Engineer: The target is a conserved domain protein from delta proteobacterium NaphS2, and the site is a stretch of its helices and neighboring loops. The binder is a 63-residue minibinder.

Target sequence: MKDAYQALREHLDCLPAGFPATESGVEIRILKRLFTPEEATLAVHLRPKLEQVGIIAERAGMTEQEMSPLLQEMTRKGLIFSIETEQRPPVYMASQFVVGIWEYHVNDLDEEFVKDMQEYCQYWKGGF

Starting binder: SLSPEVQRYKYILRLIRDTRRRRAKEGFFSFSEEDKKELKAEVRKLFKDDPTMQNFYNFMIDQ

Computed backbone of the complex, before any changes:
């Protein structure tokens, strides 16, 4: 069985901006800082298009009642994208690491996170 | 308290995030060419001796 964080890395890597693997595993360390294991398992079921909770829940084998609060919390944390209006049910979309997840965590930066990102940037497309 | 290095990262990330939010309110998912120029100029200033970080943020801004 593939590890949830490895599956998440591959999922993010399929998005246009990518999320490359490294020999050191720094990218996995970053994901573990940002996502709980449950969030990592759930996030791979989102697509780069806006979807209602029912479609995502069916894909994940969960009920809407189980999934909805998890999606709301992940949105609040900046891990996924959501549009919520008074006229329509909320819709959710996968977020890229850049632009999306990384800049939303500006208030959570510390020395360790910055050091990990400094290391990771050398592996990124155009990151030299 | 935060080191100068962490403060530099917070500054540029906040600038990118706020620009993205403004563009979203205008109905766009990406930065305008003018926004890209301004953001990249700030990146050059902030990371003038660090071409790796310049390249990374330039890539990020172009997404």
């Amino acid at each position: 069985m593939k590890d949830a964080y490895q599956a998440l890395r591959e999922h993010l890597d399929c998005l246009p901006a990518g999320f490359p693997a490294t020999e050191s595993g720094v990218e996995i360390r970053i994901l573990k800082r940002l996502f709980t294991p449950e969030e990592a398992t759930l996030a791979v079921h989102l697509r780069p298009k806006l979807e209602q909770v029912g479609i995502i829940a069916e894909r994940a084998g969960m009920t809407e009642q189980e999934m909805s609060p998890l999606l709301q919390e992940m949105t609040r944390k900046g891990l996924i994208f959501s549009i919520e209006t008074e006229q329509r049910p909320p819709v959710y979309m996968a977020s890229q690491f850049v632009v999306g997840i990384w800049e939303y965590h500006v208030n959570d930066l510390d020395e360790e996170f910055v050091k990990d990102m400094q290391e990771y940037c050398q592996y990124w497309k155009g990151g030299f | 308290s935060l080191s100068p290095e962490v403060q530099r990262y917070k500054y540029i990330l906040r600038l990118i995030r706020d620009t993205r939010r403004r563009r979203a309110k205008e109905g766009f998912f990406s930065f305008s060419e003018e926004d890209k120029k301004e953001l990249k100029a700030e990146v050059r200033k902030l990371f003038k001796d660090d071409p790796t970080m310049q390249n990374f943020y330039n890539f990020m801004i172009d997404q």

Analyst: Every structure and outcome here is a computer prediction, reflecting a model's assessment of the interface rather than a measurement.

Engineer: The first round makes two binder mutations, V to M at position 6 and F to M at position 59. V6, in helix 1, rests against target L109, D110, E111 and V114, while F59, in helix 3, meets target A17, V98, W124 and K125. What happens?

Analyst: The pair is expected to reduce affinity, so the starting design remains the incumbent, the best so far. The variant cannot be placed reliably on the target, and neither methionine can be blamed individually.

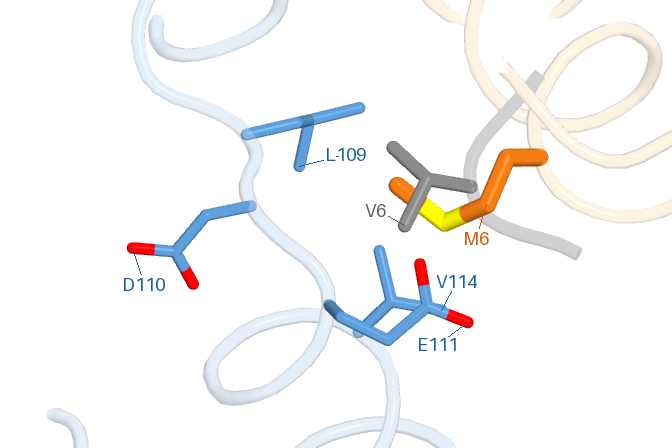
V to M at binder position 6, with the old side chain gray, the new one orange, and target L109, D110, E111 and V114 blue. In every panel, a dashed line is a polar contact in that particular model; the discussion ignores those that don't recur across predictions.

Engineer: What about L to A at position 2, a loop residue with no consistent target contact?

Analyst: Predicted affinity is essentially unchanged, and the incumbent stays. A2 only grazes target E111, which suggests this side chain contributes little.

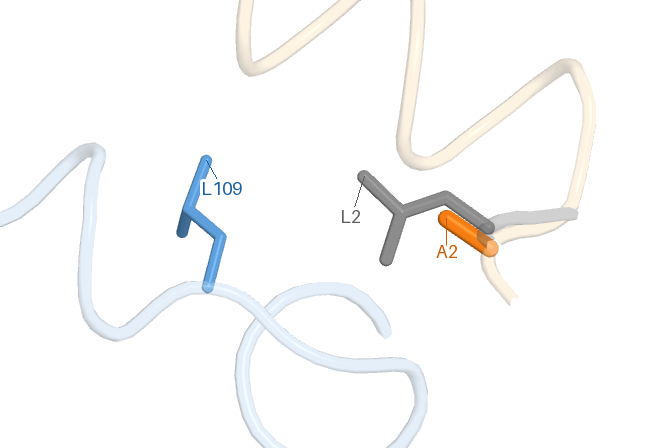
L to A at position 2, shown with target L109.

Engineer: Next come E to T at position 5 and F to Y at position 59. E5, in helix 1, hydrogen-bonds to target Q118, and F59 lies against the patch around target A17 and W124.

Analyst: This is computed to be favorable, and both mutations carry forward. T5 just brushes target V114 and Q118. Y59 keeps contact with target A17 and W124 and adds a hydrogen bond to the A17 backbone. The gain belongs to the pair, so that bond need not be its cause.

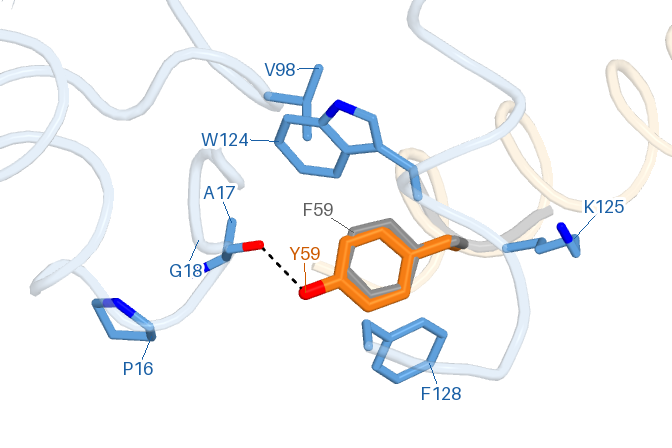
F to Y at position 59, among target residues including A17, V98, W124 and K125.

Engineer: How does V to K at position 6 fare? The valine now touches target E111 and V114.

Analyst: It is computed to be neutral and is not kept. K6 retains both contacts and forms a salt bridge with E111, but binder Y9 and K10 lose some packing. Gains and losses may cancel.

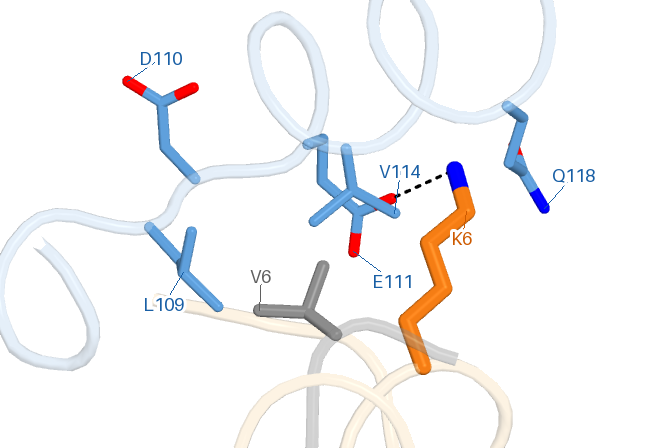
V to K at position 6, near target L109, E111 and V114.

Engineer: This round pairs R to M at position 14 with Q to R at position 63. R14, in helix 1, skims target V106 and N107, and the terminal Q63 leans on target A17.

Analyst: Together they are computed to be unfavorable, and both are dropped. M14 settles against target V106, while R63 makes only glancing contacts around target A17 and V98. Looser packing at the terminus could be the cost, but neither mutation is isolated.

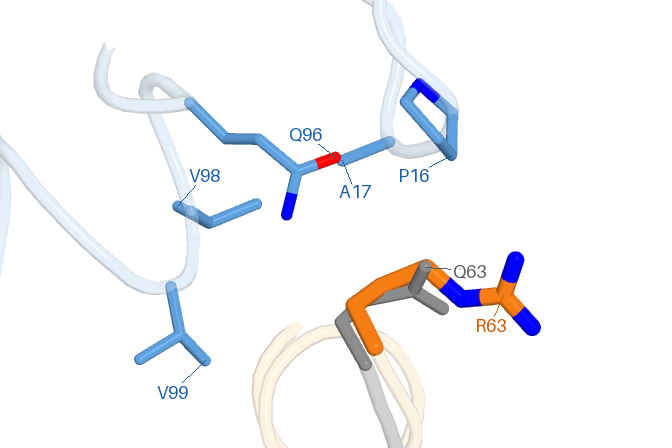
Q to R at position 63, with target P16, A17, Q96, V98 and V99.

Engineer: And K to I at position 10? This helix 1 lysine contacts target V106 and L109 and hydrogen-bonds to the V106 backbone.

Analyst: No real change in affinity is expected, so K10 stays. Isoleucine gives up the hydrogen bond but touches both residues, suggesting that nonpolar packing is enough here.

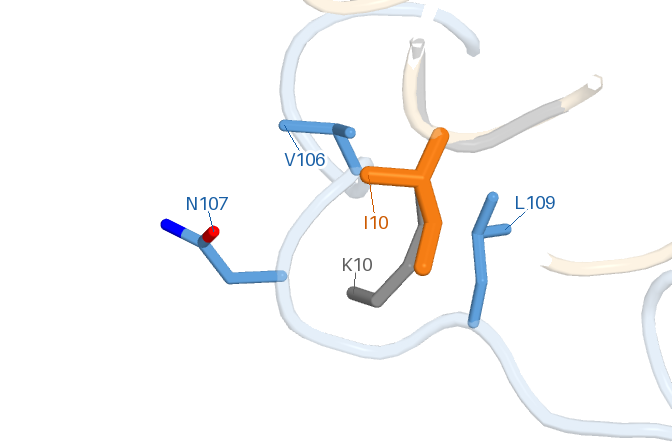
K to I at position 10, beside target V106, N107 and L109.

Engineer: Now take K to N at position 10 with L to E at position 13. K10 has those same contacts, and L13, a helical turn along, sits against target W102, E103, V106 and L109.

Analyst: These mutations are expected to reduce affinity, and the incumbent holds. No dependable bound arrangement emerges. A plausible reason is that glutamate brings a negative charge into a largely nonpolar patch beside target E103, though the shorter, polar N10 may contribute.

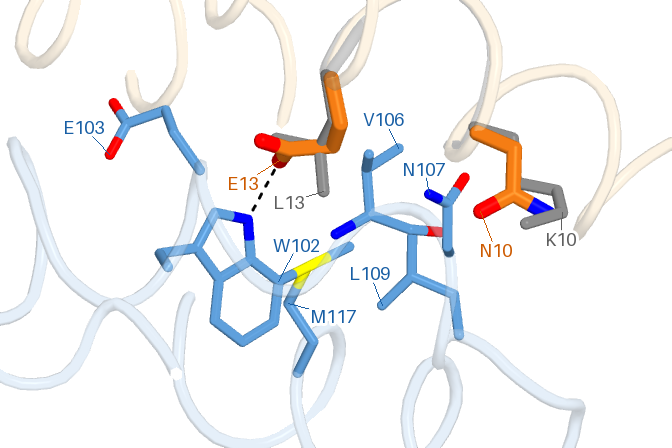
L to E at position 13 and K to N at position 10, facing target W102, E103, V106 and L109.

Engineer: What does I to V at position 61 do? It lies in helix 3 and has no persistent contact with the target.

Analyst: It is expected to enhance affinity greatly, and this variant becomes the incumbent. V61 makes no lasting contact either, although binder Q63 gains one with target V98. The contacts do not explain so large an effect.

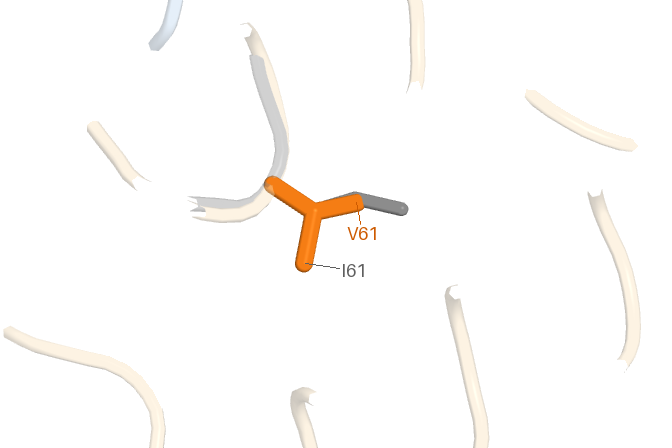
I to V at position 61, with no target residue close enough to draw.

Engineer: Then comes R to Y at position 14, where the arginine now rests on target V106.

Analyst: Computed affinity stays about level, so the mutation is not adopted. Y14 touches target V106 and N107 and hydrogen-bonds to N107. That bond may do little more than replace bonds to water.

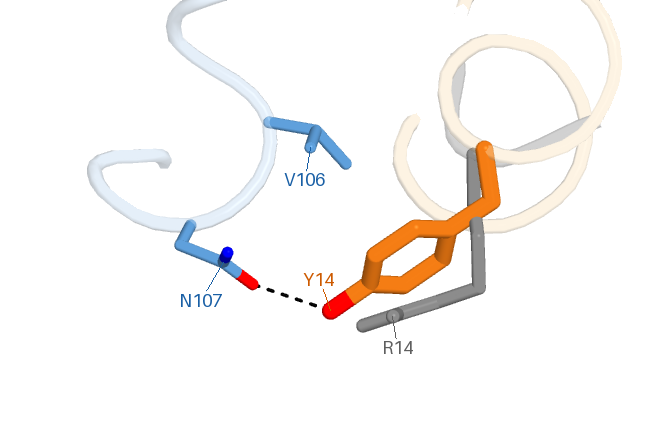
R to Y at position 14, next to target V106 and N107.

Engineer: Another round combines Y to H at position 9 with R to Y at position 14. Y9, in helix 1, contacts target W102 and V114, and R14 still meets target V106.

Analyst: The combination is computed to be favorable, and both enter the incumbent. H9 lies against target V114 and Q118 and hydrogen-bonds to Q118, while Y14 again bonds to target N107. Since Y14 alone is neutral, histidine probably drives the gain, by itself or with the tyrosine. Its smaller polar ring may suit the glutamine's amide.

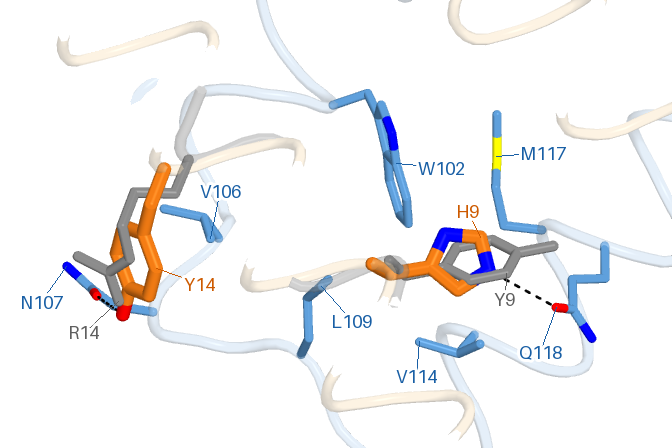
Y to H at position 9 and R to Y at position 14, with target W102, V106, N107, V114 and Q118.

Engineer: How about F to L at position 56? This helix 3 ring touches target V98, W102, M117, C121, W124 and F128.

Analyst: Leucine is expected to enhance affinity and is carried forward. It keeps target V98, M117, C121 and F128 but no longer reaches the tryptophans. A somewhat smaller hydrophobic side chain may fit this nonpolar surface more comfortably.

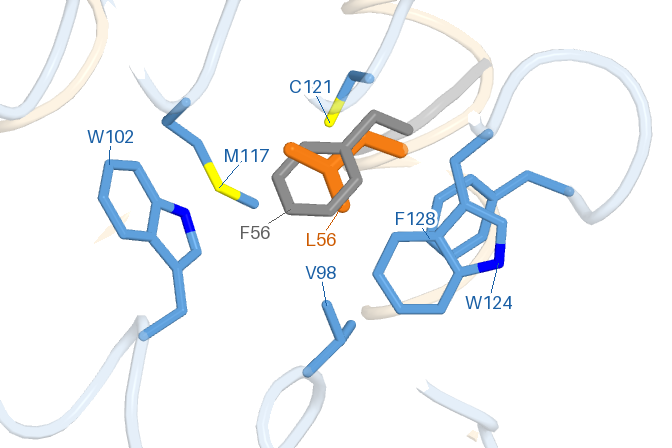
F to L at position 56, amid target V98, W102, M117, C121, W124 and F128.

Engineer: Next are K to L at position 10 and Y to V at position 57. K10 still engages target V106 and L109, and Y57, in helix 3, hydrogen-bonds to target W102.

Analyst: That pair is computed to be strongly unfavorable and is discarded. The binder's placement becomes uncertain. Valine's side chain cannot hydrogen-bond, and position 10 tolerates isoleucine in an earlier design, so losing Y57 is the likelier cause, though unproven.

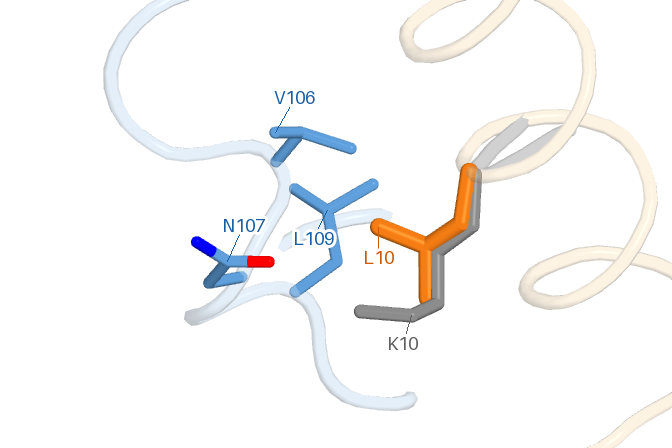
K to L at position 10, laid onto the earlier design's pose, with target V106, N107 and L109.

Engineer: What of S to D at position 3 with L to A at position 56? S3, in the opening loop, hydrogen-bonds to target E111, and L56 meets target V98, M117, C121 and F128.

Analyst: They are expected to reduce affinity sharply, leaving the incumbent in place. D3 puts a negative charge near target E111, A56 loses target V98 and M117, and binder K10 and Y57 lose their hydrogen bonds. Repulsion and an underfilled hydrophobic patch could both matter.

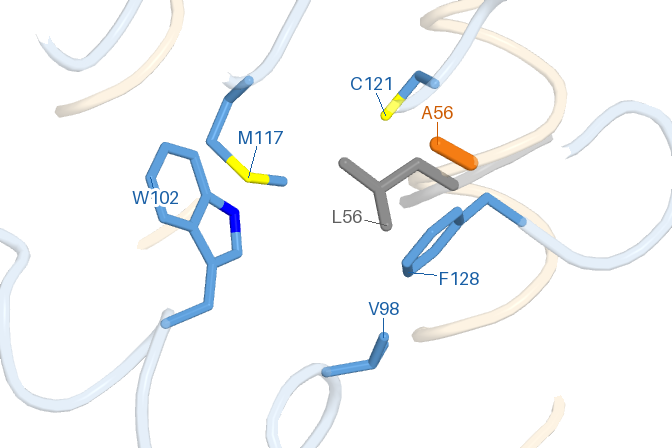
L to A at position 56, with target V98, W102, M117, C121 and F128.

Engineer: Consider L to K at position 2 with Y to I at position 14. L2 lightly brushes target L109 and E111, while Y14 rests on target V106 and bonds to N107.

Analyst: The prediction hardly moves, and neither is kept. K2 has no stable partner, and I14 retains target V106 without the N107 bond. Both positions appear tolerant.

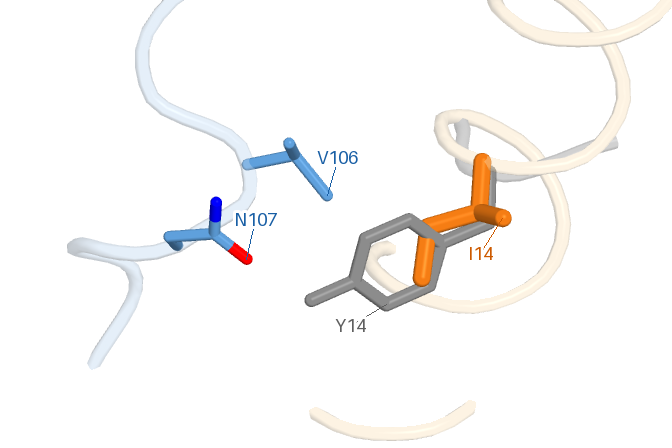
Y to I at position 14, beside target V106 and N107.

Engineer: And Y to F at position 59? The tyrosine now lies against target A17, V98 and F128.

Analyst: Expected affinity is much the same, so Y59 remains. Phenylalanine makes the same contacts, implying that the hydroxyl adds little in this design.

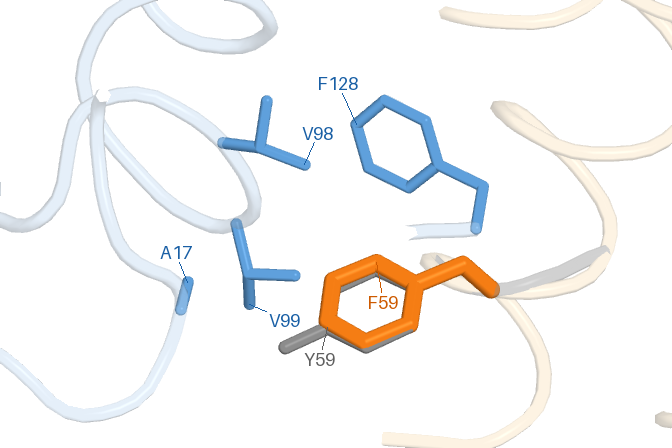
Y to F at position 59, with target A17, V98, V99 and F128.

Engineer: What follows from T to A at position 5 and Y to V at position 14? T5 grazes target V114 and Q118, and Y14 still engages target V106 and N107.

Analyst: The pair is computed to be roughly neutral, and the incumbent stands. A5 grazes the same residues, and V14 scarcely reaches target V106. Binder S3 and K10 also lose their hydrogen bonds, so those bonds seem dispensable.

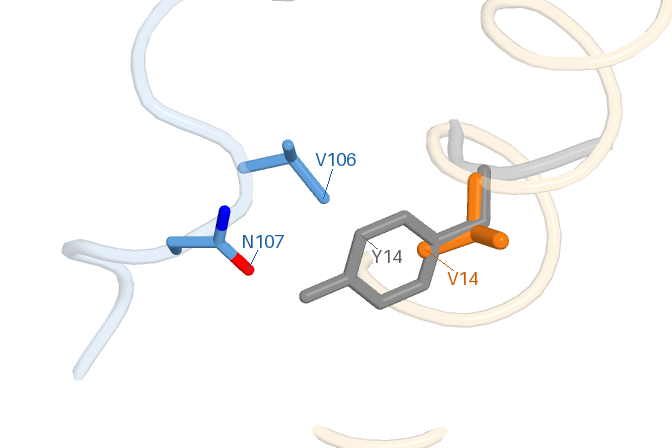
Y to V at position 14, near target V106 and N107.

Engineer: Which design comes out best overall?

Analyst: The incumbent from round eleven, which is expected to enhance affinity greatly over the start. It carries T5, H9, Y14, L56, Y59 and V61, and its interface is predicted with confidence.

Final binder: SLSPTVQRHKYILYLIRDTRRRRAKEGFFSFSEEDKKELKAEVRKLFKDDPTMQNLYNYMVDQ

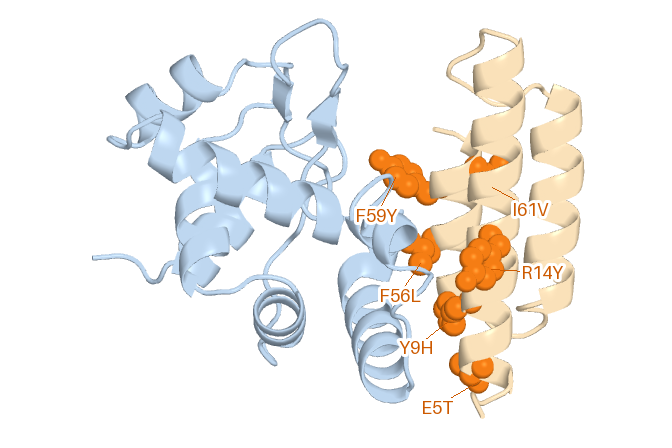
The final complex, with the target pale blue, the binder pale orange, and side chains that differ from the start as orange spheres.

Engineer: So what does this target want from a binder?

Analyst: The predictions favor a hydrophobic face on helices 1 and 3, edged with polar groups. On helix 1, binder V6, K10 and L13 together cover target W102, V106, L109 and V114. Position 6 accepts valine or lysine and position 10 lysine or isoleucine, while histidine at position 9 is favored, alongside Y14, and bonds to target Q118. Binder R20 forms a salt bridge with target E103.

On helix 3, leucine is preferred to phenylalanine at position 56, against target V98, M117, C121 and F128. Tyrosine at 57 bonds to target W102, either tyrosine or phenylalanine serves at 59, and binder M53 and M60 add packing, though neither is varied. Valine at 61 is strongly favored for reasons the contacts leave unclear. Positions 2, 5 and 14 appear permissive, and an extra hydrogen bond or salt bridge does not reliably raise predicted affinity.

The warnings are tentative because all come from paired mutations. The predictions favor avoiding acidic residues at binder positions 3 and 13, near target E111 and E103, as well as alanine at 56, loss of the aromatic side chain at 57 or 59, and arginine at 63.